# Shaping a nanobody against a phage head-tail connector protein

The target was the phage gp6-like head-tail connector protein from Lactobacillales.

Target sequence: MESYLKEFKERNQIFHSSDDDSIKEQLNDSFEDIRTLIGDFDPKVYRKGKELVFERTRYVRNEALEYFYPNFQQSIMDASIDISGGEGFGNTP

Starting nanobody, numbered sequentially rather than by an antibody scheme: QLQLVESGGGLVQAGGSMRLSCAASRNIRFYDMGWHRQAPGKQRELVAKIFGSRPDYADSVKGRFTISRDNTKNTVYLQMNSLKVEDTAVYYCAAVNVLTDDEYWGQGTQVTVSS

Every structure and every effect on binding described here was computed, not measured.

## Across the three binding loops

Round 1 introduced D32N in the binder's CDR1 and D102N in its CDR3, and predicted binding was weaker than for the starting design. Each mutation exchanged a carboxylate for an amide of nearly the same shape, removing a negative charge. Neither design could be placed reliably on the target, so no contact explained the loss. The starting design remained the parent sequence, the best design so far and the basis for the next comparison.

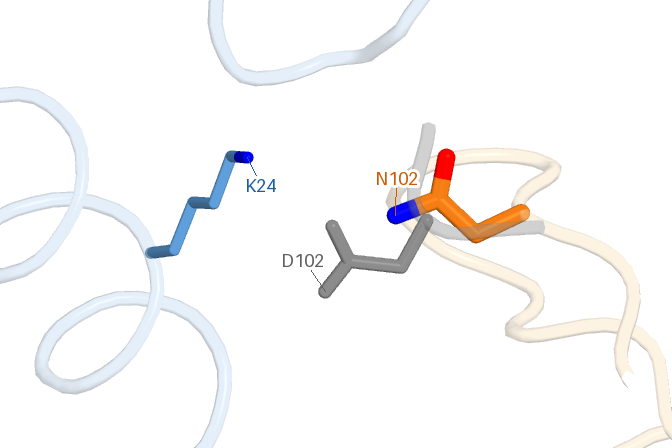
Binder mutation D102N is shown with target K24; in the close-ups, the old side chain is gray, the new one orange and the target's residues blue. Dashes in these pictures mark polar contacts in a single prediction; the text counts only contacts that most of the models share.

In round 2, the single CDR1 mutation D32Y was computed to be unfavorable. Tyrosine is common in antibody interfaces because it offers both a broad ring and a hydroxyl for hydrogen bonding. Those features need a matching surface, however, and the binder's position was uncertain with either residue.

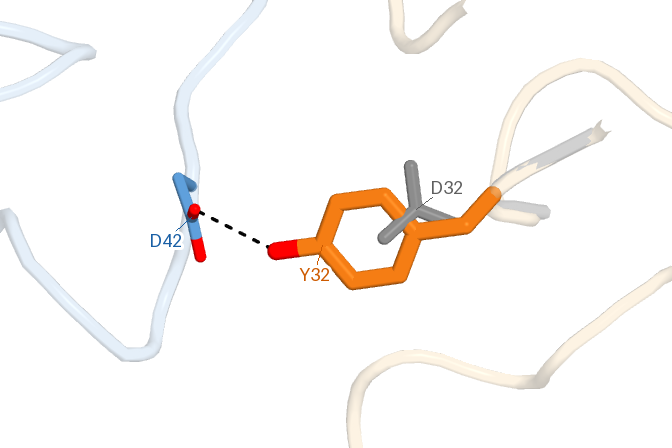
D32Y is shown with target D42, with the old binder laid onto the new pose.

Round 3 combined F51K and S53W in CDR2 and left predicted affinity essentially unchanged. The loop traded an aromatic ring for a positive charge at one position and gained a larger ring at another. With no dependable model of either complex, two negligible effects could not be told from two that cancelled. The parent sequence was kept.

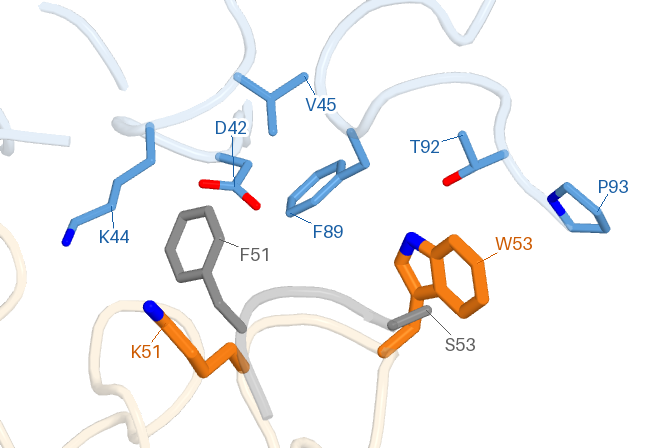
F51K and S53W are shown with target D42, K44, V45, F89, T92 and P93.

Round 4 made D101I in CDR3, and predicted affinity decreased. A branched hydrocarbon replaced a small, well-hydrated acid. Such an exchange generally pays only if the new side chain is buried, and no well-defined binding mode emerged to show whether it was.

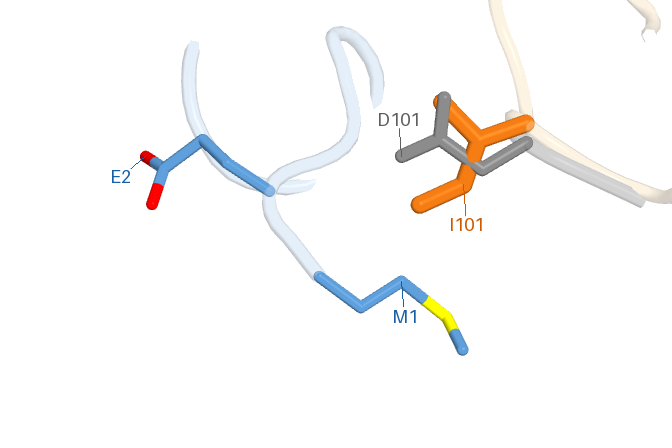
D101I is shown with target M1 and E2, with the old binder superimposed on the new pose.

The round 5 pair, D32E in CDR1 and L99F in CDR3, was expected to hurt binding. Both mutations preserved chemical character while adding size, and the docking stayed unresolved. Asparagine, tyrosine and glutamate at binder position 32 had now all appeared in poorer designs, although only tyrosine had been tested alone.

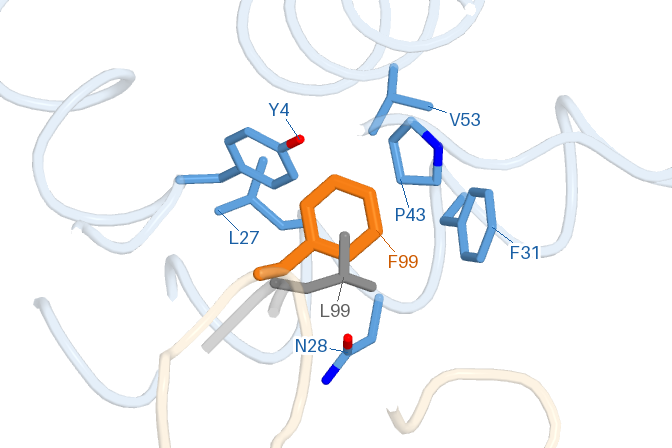
L99F is shown with target Y4, L27, N28, F31, P43 and V53.

## CDR3 and the neighboring CDR1

With R29I in CDR1 and V98D in CDR3, round 6 gave weaker predicted binding. Removing an arginine and adding an aspartate made the binder more negative, which might suit an acidic target like this one poorly. That remained speculation, since there were no trustworthy contacts to compare.

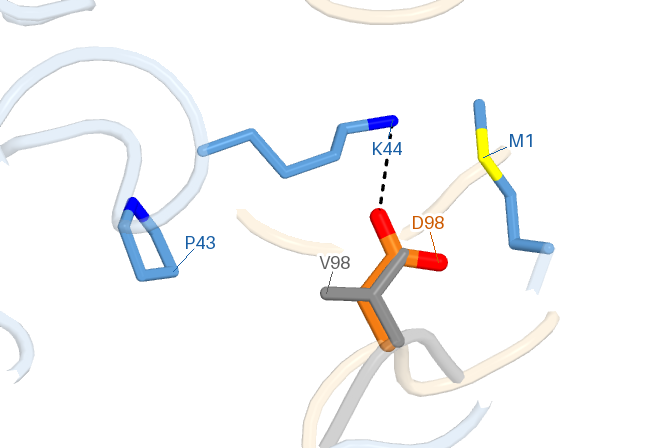
V98D is shown with target M1, P43 and K44.

Round 7 paired F30Y in CDR1 with L99D in CDR3, a combination computed to be unfavorable. The first mutation added only a hydroxyl to a ring, whereas the second turned a hydrophobic side chain into a charged one. It would have been tempting to blame the more drastic change, but neither was isolated and the binder's placement remained ambiguous.

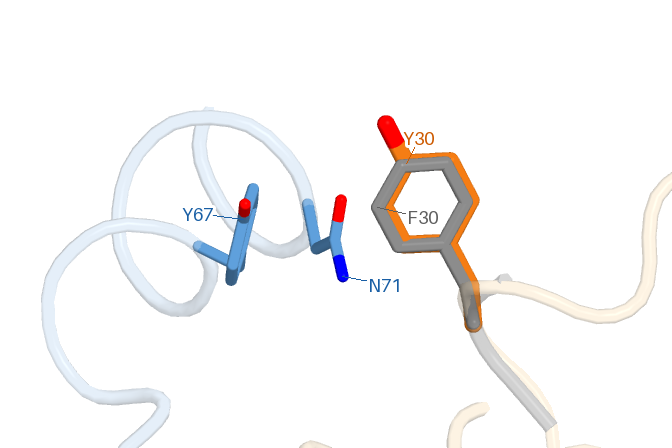
F30Y is shown with target Y67 and N71, with the old binder laid onto the new pose.

In round 8, L99D returned alongside R29L in CDR1, and predicted binding was about the same as for the parent sequence, which was retained. This variant shifted the charge just as round 6 had, so net charge alone could not account for both results. Nor did the tie show that binder L99 was dispensable, because a design without a settled interface may have little to lose.

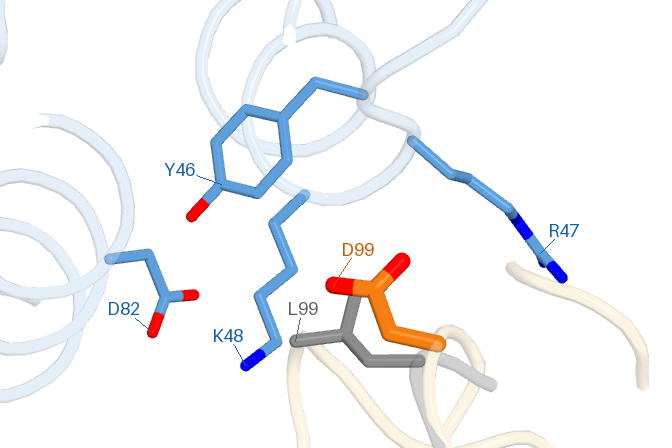
L99D is shown with target Y46, R47, K48 and D82, with the old binder overlaid on the new pose.

Round 9 tested N97E alone in CDR3, and predicted affinity fell. Glutamate is longer than asparagine, carries a charge and lacks the amide's ability to donate hydrogen bonds. The models were too uncertain to reveal which difference mattered.

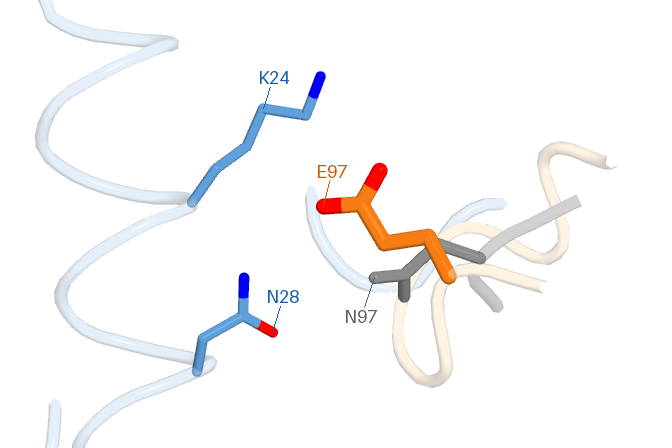
N97E is shown with target K24 and N28.

The adjacent CDR3 mutations of round 10, L99I and T100Y, were expected to hurt. Isoleucine moved the side-chain branch closer to the backbone, while tyrosine put a large ring where a small polar group had been. Either could have altered the loop's shape, but no credible complex was available to confirm it.

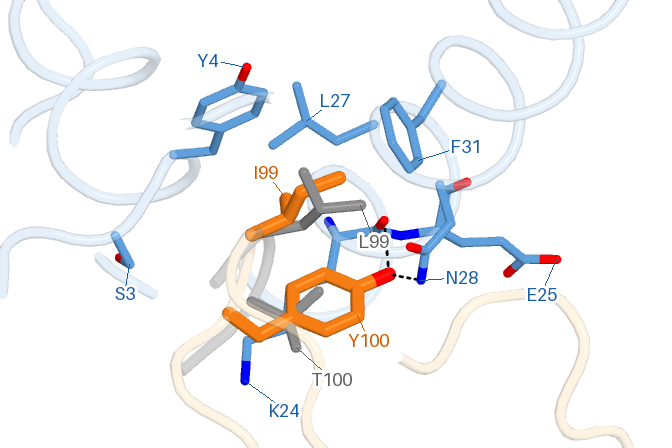
L99I and T100Y are shown with target S3, Y4, K24, E25, L27, N28 and F31.

## The phenylalanines of CDR1 and CDR2

Round 11 brought together F51Y in CDR2 and L99H in CDR3, and predicted binding weakened. Both mutations added polarity at hydrophobic positions, which generally raises the cost of removing water from them. The binder again had no clear site, leaving the result without a structural explanation.

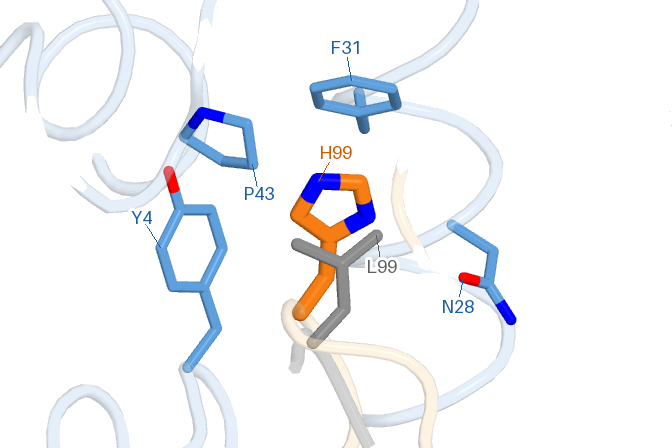
L99H is shown with target Y4, N28, F31 and P43.

Round 12 made F30P in CDR1, and predicted binding was stronger. Where the parent sequence had lacked a defined position, the variant docked with its P30 resting against F31 on a target helix. Proline restricts the backbone, and its ring sits well against aromatic faces, so it may have both organized CDR1 and supplied a compact packing surface. F30P was carried forward into the new parent sequence.

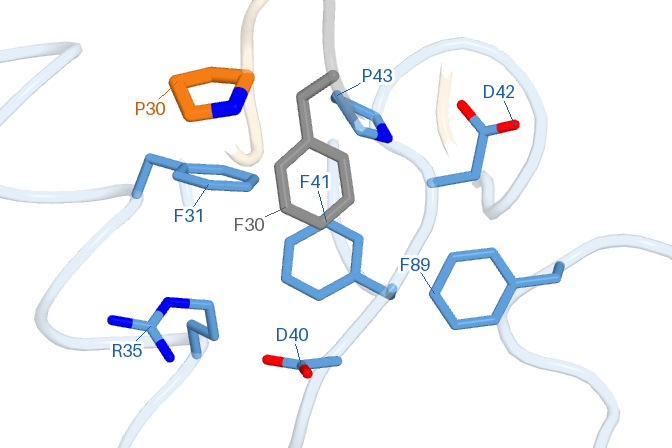
F30P is shown with target F31, R35, D40, F41, D42, P43 and F89.

In round 13, F51Q in CDR2 and T100Y in CDR3 sharply decreased predicted affinity. In the parent sequence, binder F51 lay against the target loop residues D42, P43 and K44, and binder T100 leaned on target K24. Glutamine probably replaced the flat phenyl surface poorly, and tyrosine may have been too bulky beside the lysine. The variant no longer docked convincingly, though neither mutation could be blamed individually.

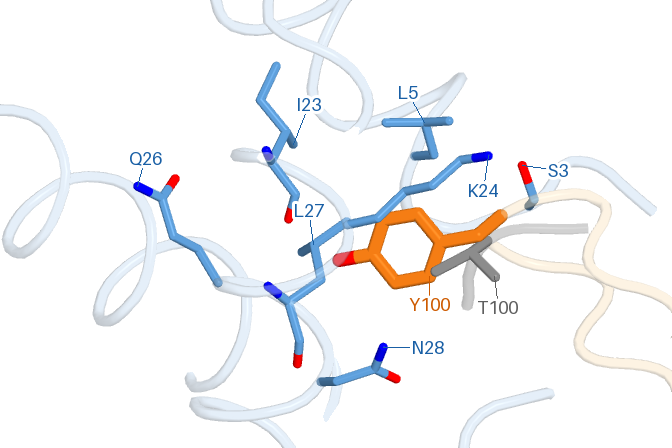
T100Y is shown with target S3, L5, K24, L27 and N28, with the variant laid onto the earlier design's pose.

Round 14 changed the same positions through F51N and T100D, and the pair was computed to be strongly unfavorable. The defined binding mode disappeared again. Although an aspartate near target K24 might have formed a salt bridge, nothing suggested that it did. One reading consistent with both rounds was that a polar amide could not stand in for the ring against target P43, but both variants had also lost binder T100.

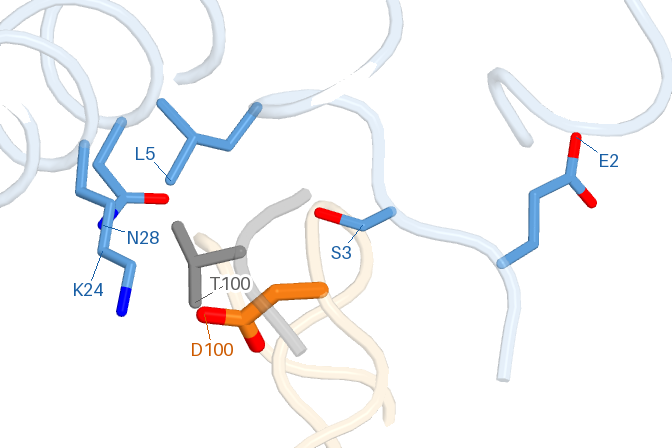
T100D is shown with target E2, S3, L5, K24 and N28.

## The aspartates of CDR3

Round 15 introduced D101G and D102S, and predicted binding was much weaker. Binder D101 had formed a hydrogen bond to target S3 and a salt bridge with target K6, while binder D102 had lain against target K24 and paired with its charge. The variant had no reliable placement. Losing the acids that met these lysines was a plausible cause, and glycine may also have loosened the loop. Even an acidic target can present a local patch that suits negative charge.

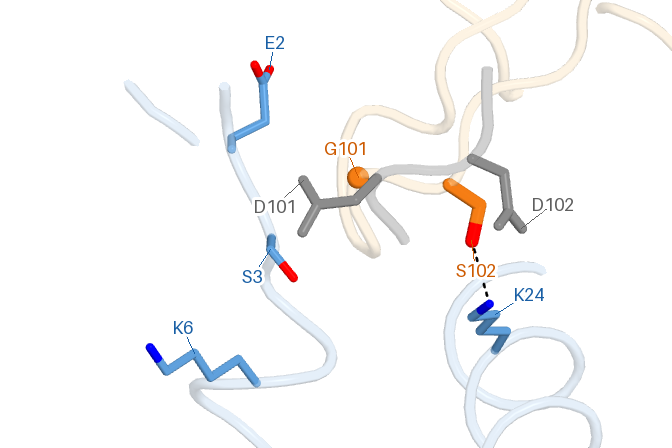
D101G and D102S are shown with target E2, S3, K6 and K24.

D101F, the only mutation in round 16, was expected to hurt severely. A phenyl ring could reproduce neither the hydrogen bond to target S3 nor the salt bridge with target K6, and the binder's orientation became uncertain. Changing position 101 was therefore enough to upset this parent sequence, whether through lost polar contacts, added bulk or an altered loop shape.

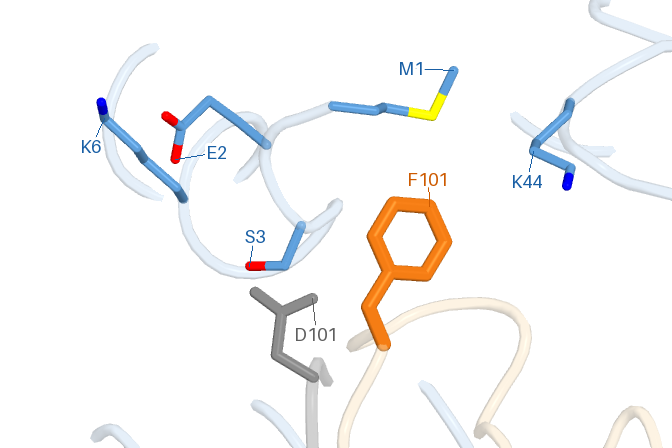
D101F is shown with target M1, E2, S3, K6 and K44.

Round 17 combined L99M and D101Q in CDR3, and predicted affinity decreased steeply. Binder L99 had made backbone-to-backbone hydrogen bonds with target Y4 and L5, and had nestled among target Y4, N28 and F31. No dependable complex survived the mutations. Flexible methionine may have fitted less snugly than leucine, but glutamine also removed the charge that had paired with target K6. Given round 16, the change at position 101 might have been sufficient.

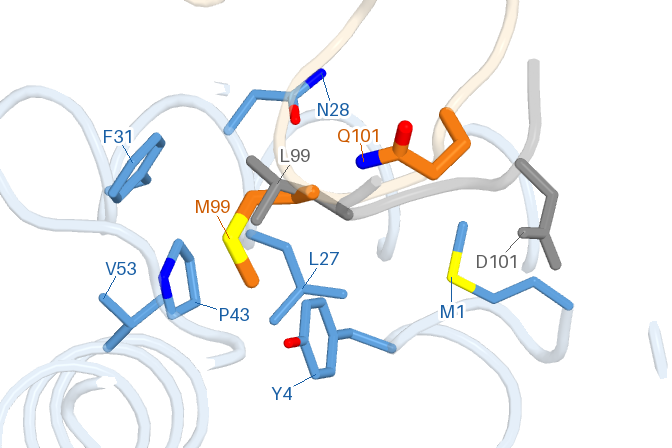
L99M and D101Q are shown with target M1, Y4, L27, N28, F31, P43 and V53.

## The surface around target R35 and D40

Round 18 paired R29G in CDR1 with G52L in CDR2, and predicted binding was much stronger. Binder R29 had occupied a mixed environment, touching both target R35 and D40: it formed a salt bridge with the aspartate but held its positive charge close to the arginine. G29 gave up both the attraction and the repulsion, and only grazed target F31, E32 and R35. Meanwhile, binder G52 had made no consistent contact, whereas L52 settled against target R35, D40 and F89. Leucine can pack against the hydrocarbon portions of charged side chains as well as against aromatic rings.

The binder also shifted on the target. Its P30 gained contacts with target N28 and E32, and its R54 reached target F89. In exchange, binder D32 lost a salt bridge with target K44, binder V98 left that same lysine, and binder F51 parted from target D42. Relief of repulsion, new packing and the shift could each have contributed, so neither mutation earned the credit alone. Both were kept.

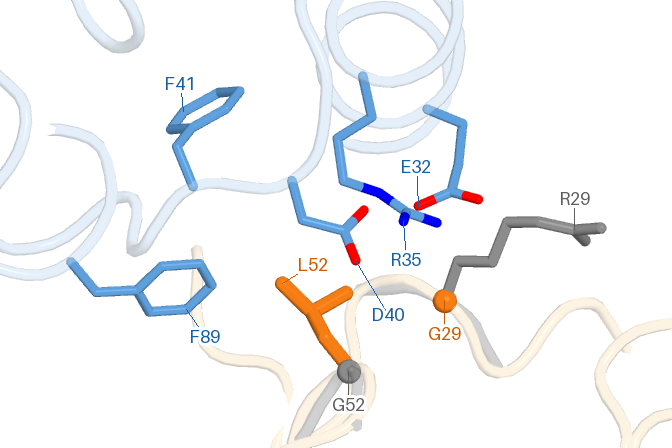
R29G and G52L are shown with target E32, R35, D40, F41 and F89, with the old binder laid onto the new pose.

## The interface as a whole

The best design overall carried R29G, F30P and G52L. Its predicted binding was far stronger than that of the starting nanobody, and its interface was modelled with confidence.

Final sequence: QLQLVESGGGLVQAGGSMRLSCAASRNIGPYDMGWHRQAPGKQRELVAKIFLSRPDYADSVKGRFTISRDNTKNTVYLQMNSLKVEDTAVYYCAAVNVLTDDEYWGQGTQVTVSS

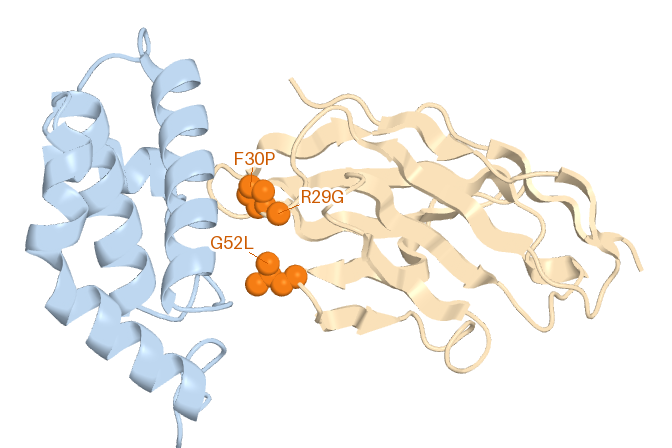
The whole final complex is shown with the target in pale blue, the binder in pale orange and the side chains that differ from the start as orange spheres.

The predictions favored nonpolar packing around target F31 and P43. Binder P30 lay along the helix at target N28, F31 and E32, and proline here was the only mutation computed to help on its own. The ring of binder F51 spanned target F31 and P43, and binder V98 also met P43. Binder L99 contacted target Y4, L27, N28, F31 and P43 while hydrogen bonding to Y4 through the backbone. Beside this core, the preferred combination was glycine at binder position 29 with leucine at 52, the leucine covering target R35, D40 and F89 while binder R54 also touched F89.

Around that packing, the models favored well-matched polar groups. Binder N27 and N97 formed hydrogen bonds with target E32 and N28, respectively, and binder D102 made a salt bridge with target K24, against which the small binder T100 rested. Aspartate was also preferred at binder position 101 in every comparison, although its earlier contacts with target S3 and K6 were not among those of the final interface.

The predictions argued against replacing binder D101 and, less directly because the mutations came in pairs, against polar amides at position 51 or disturbing L99, T100 and D102. They also suggested caution with a positive charge beside target R35, even one that formed a salt bridge. Overall, they favored a compact CDR1 containing proline, hydrophobic side chains over target F31, P43 and F89, and an acidic stretch of CDR3 facing target K24.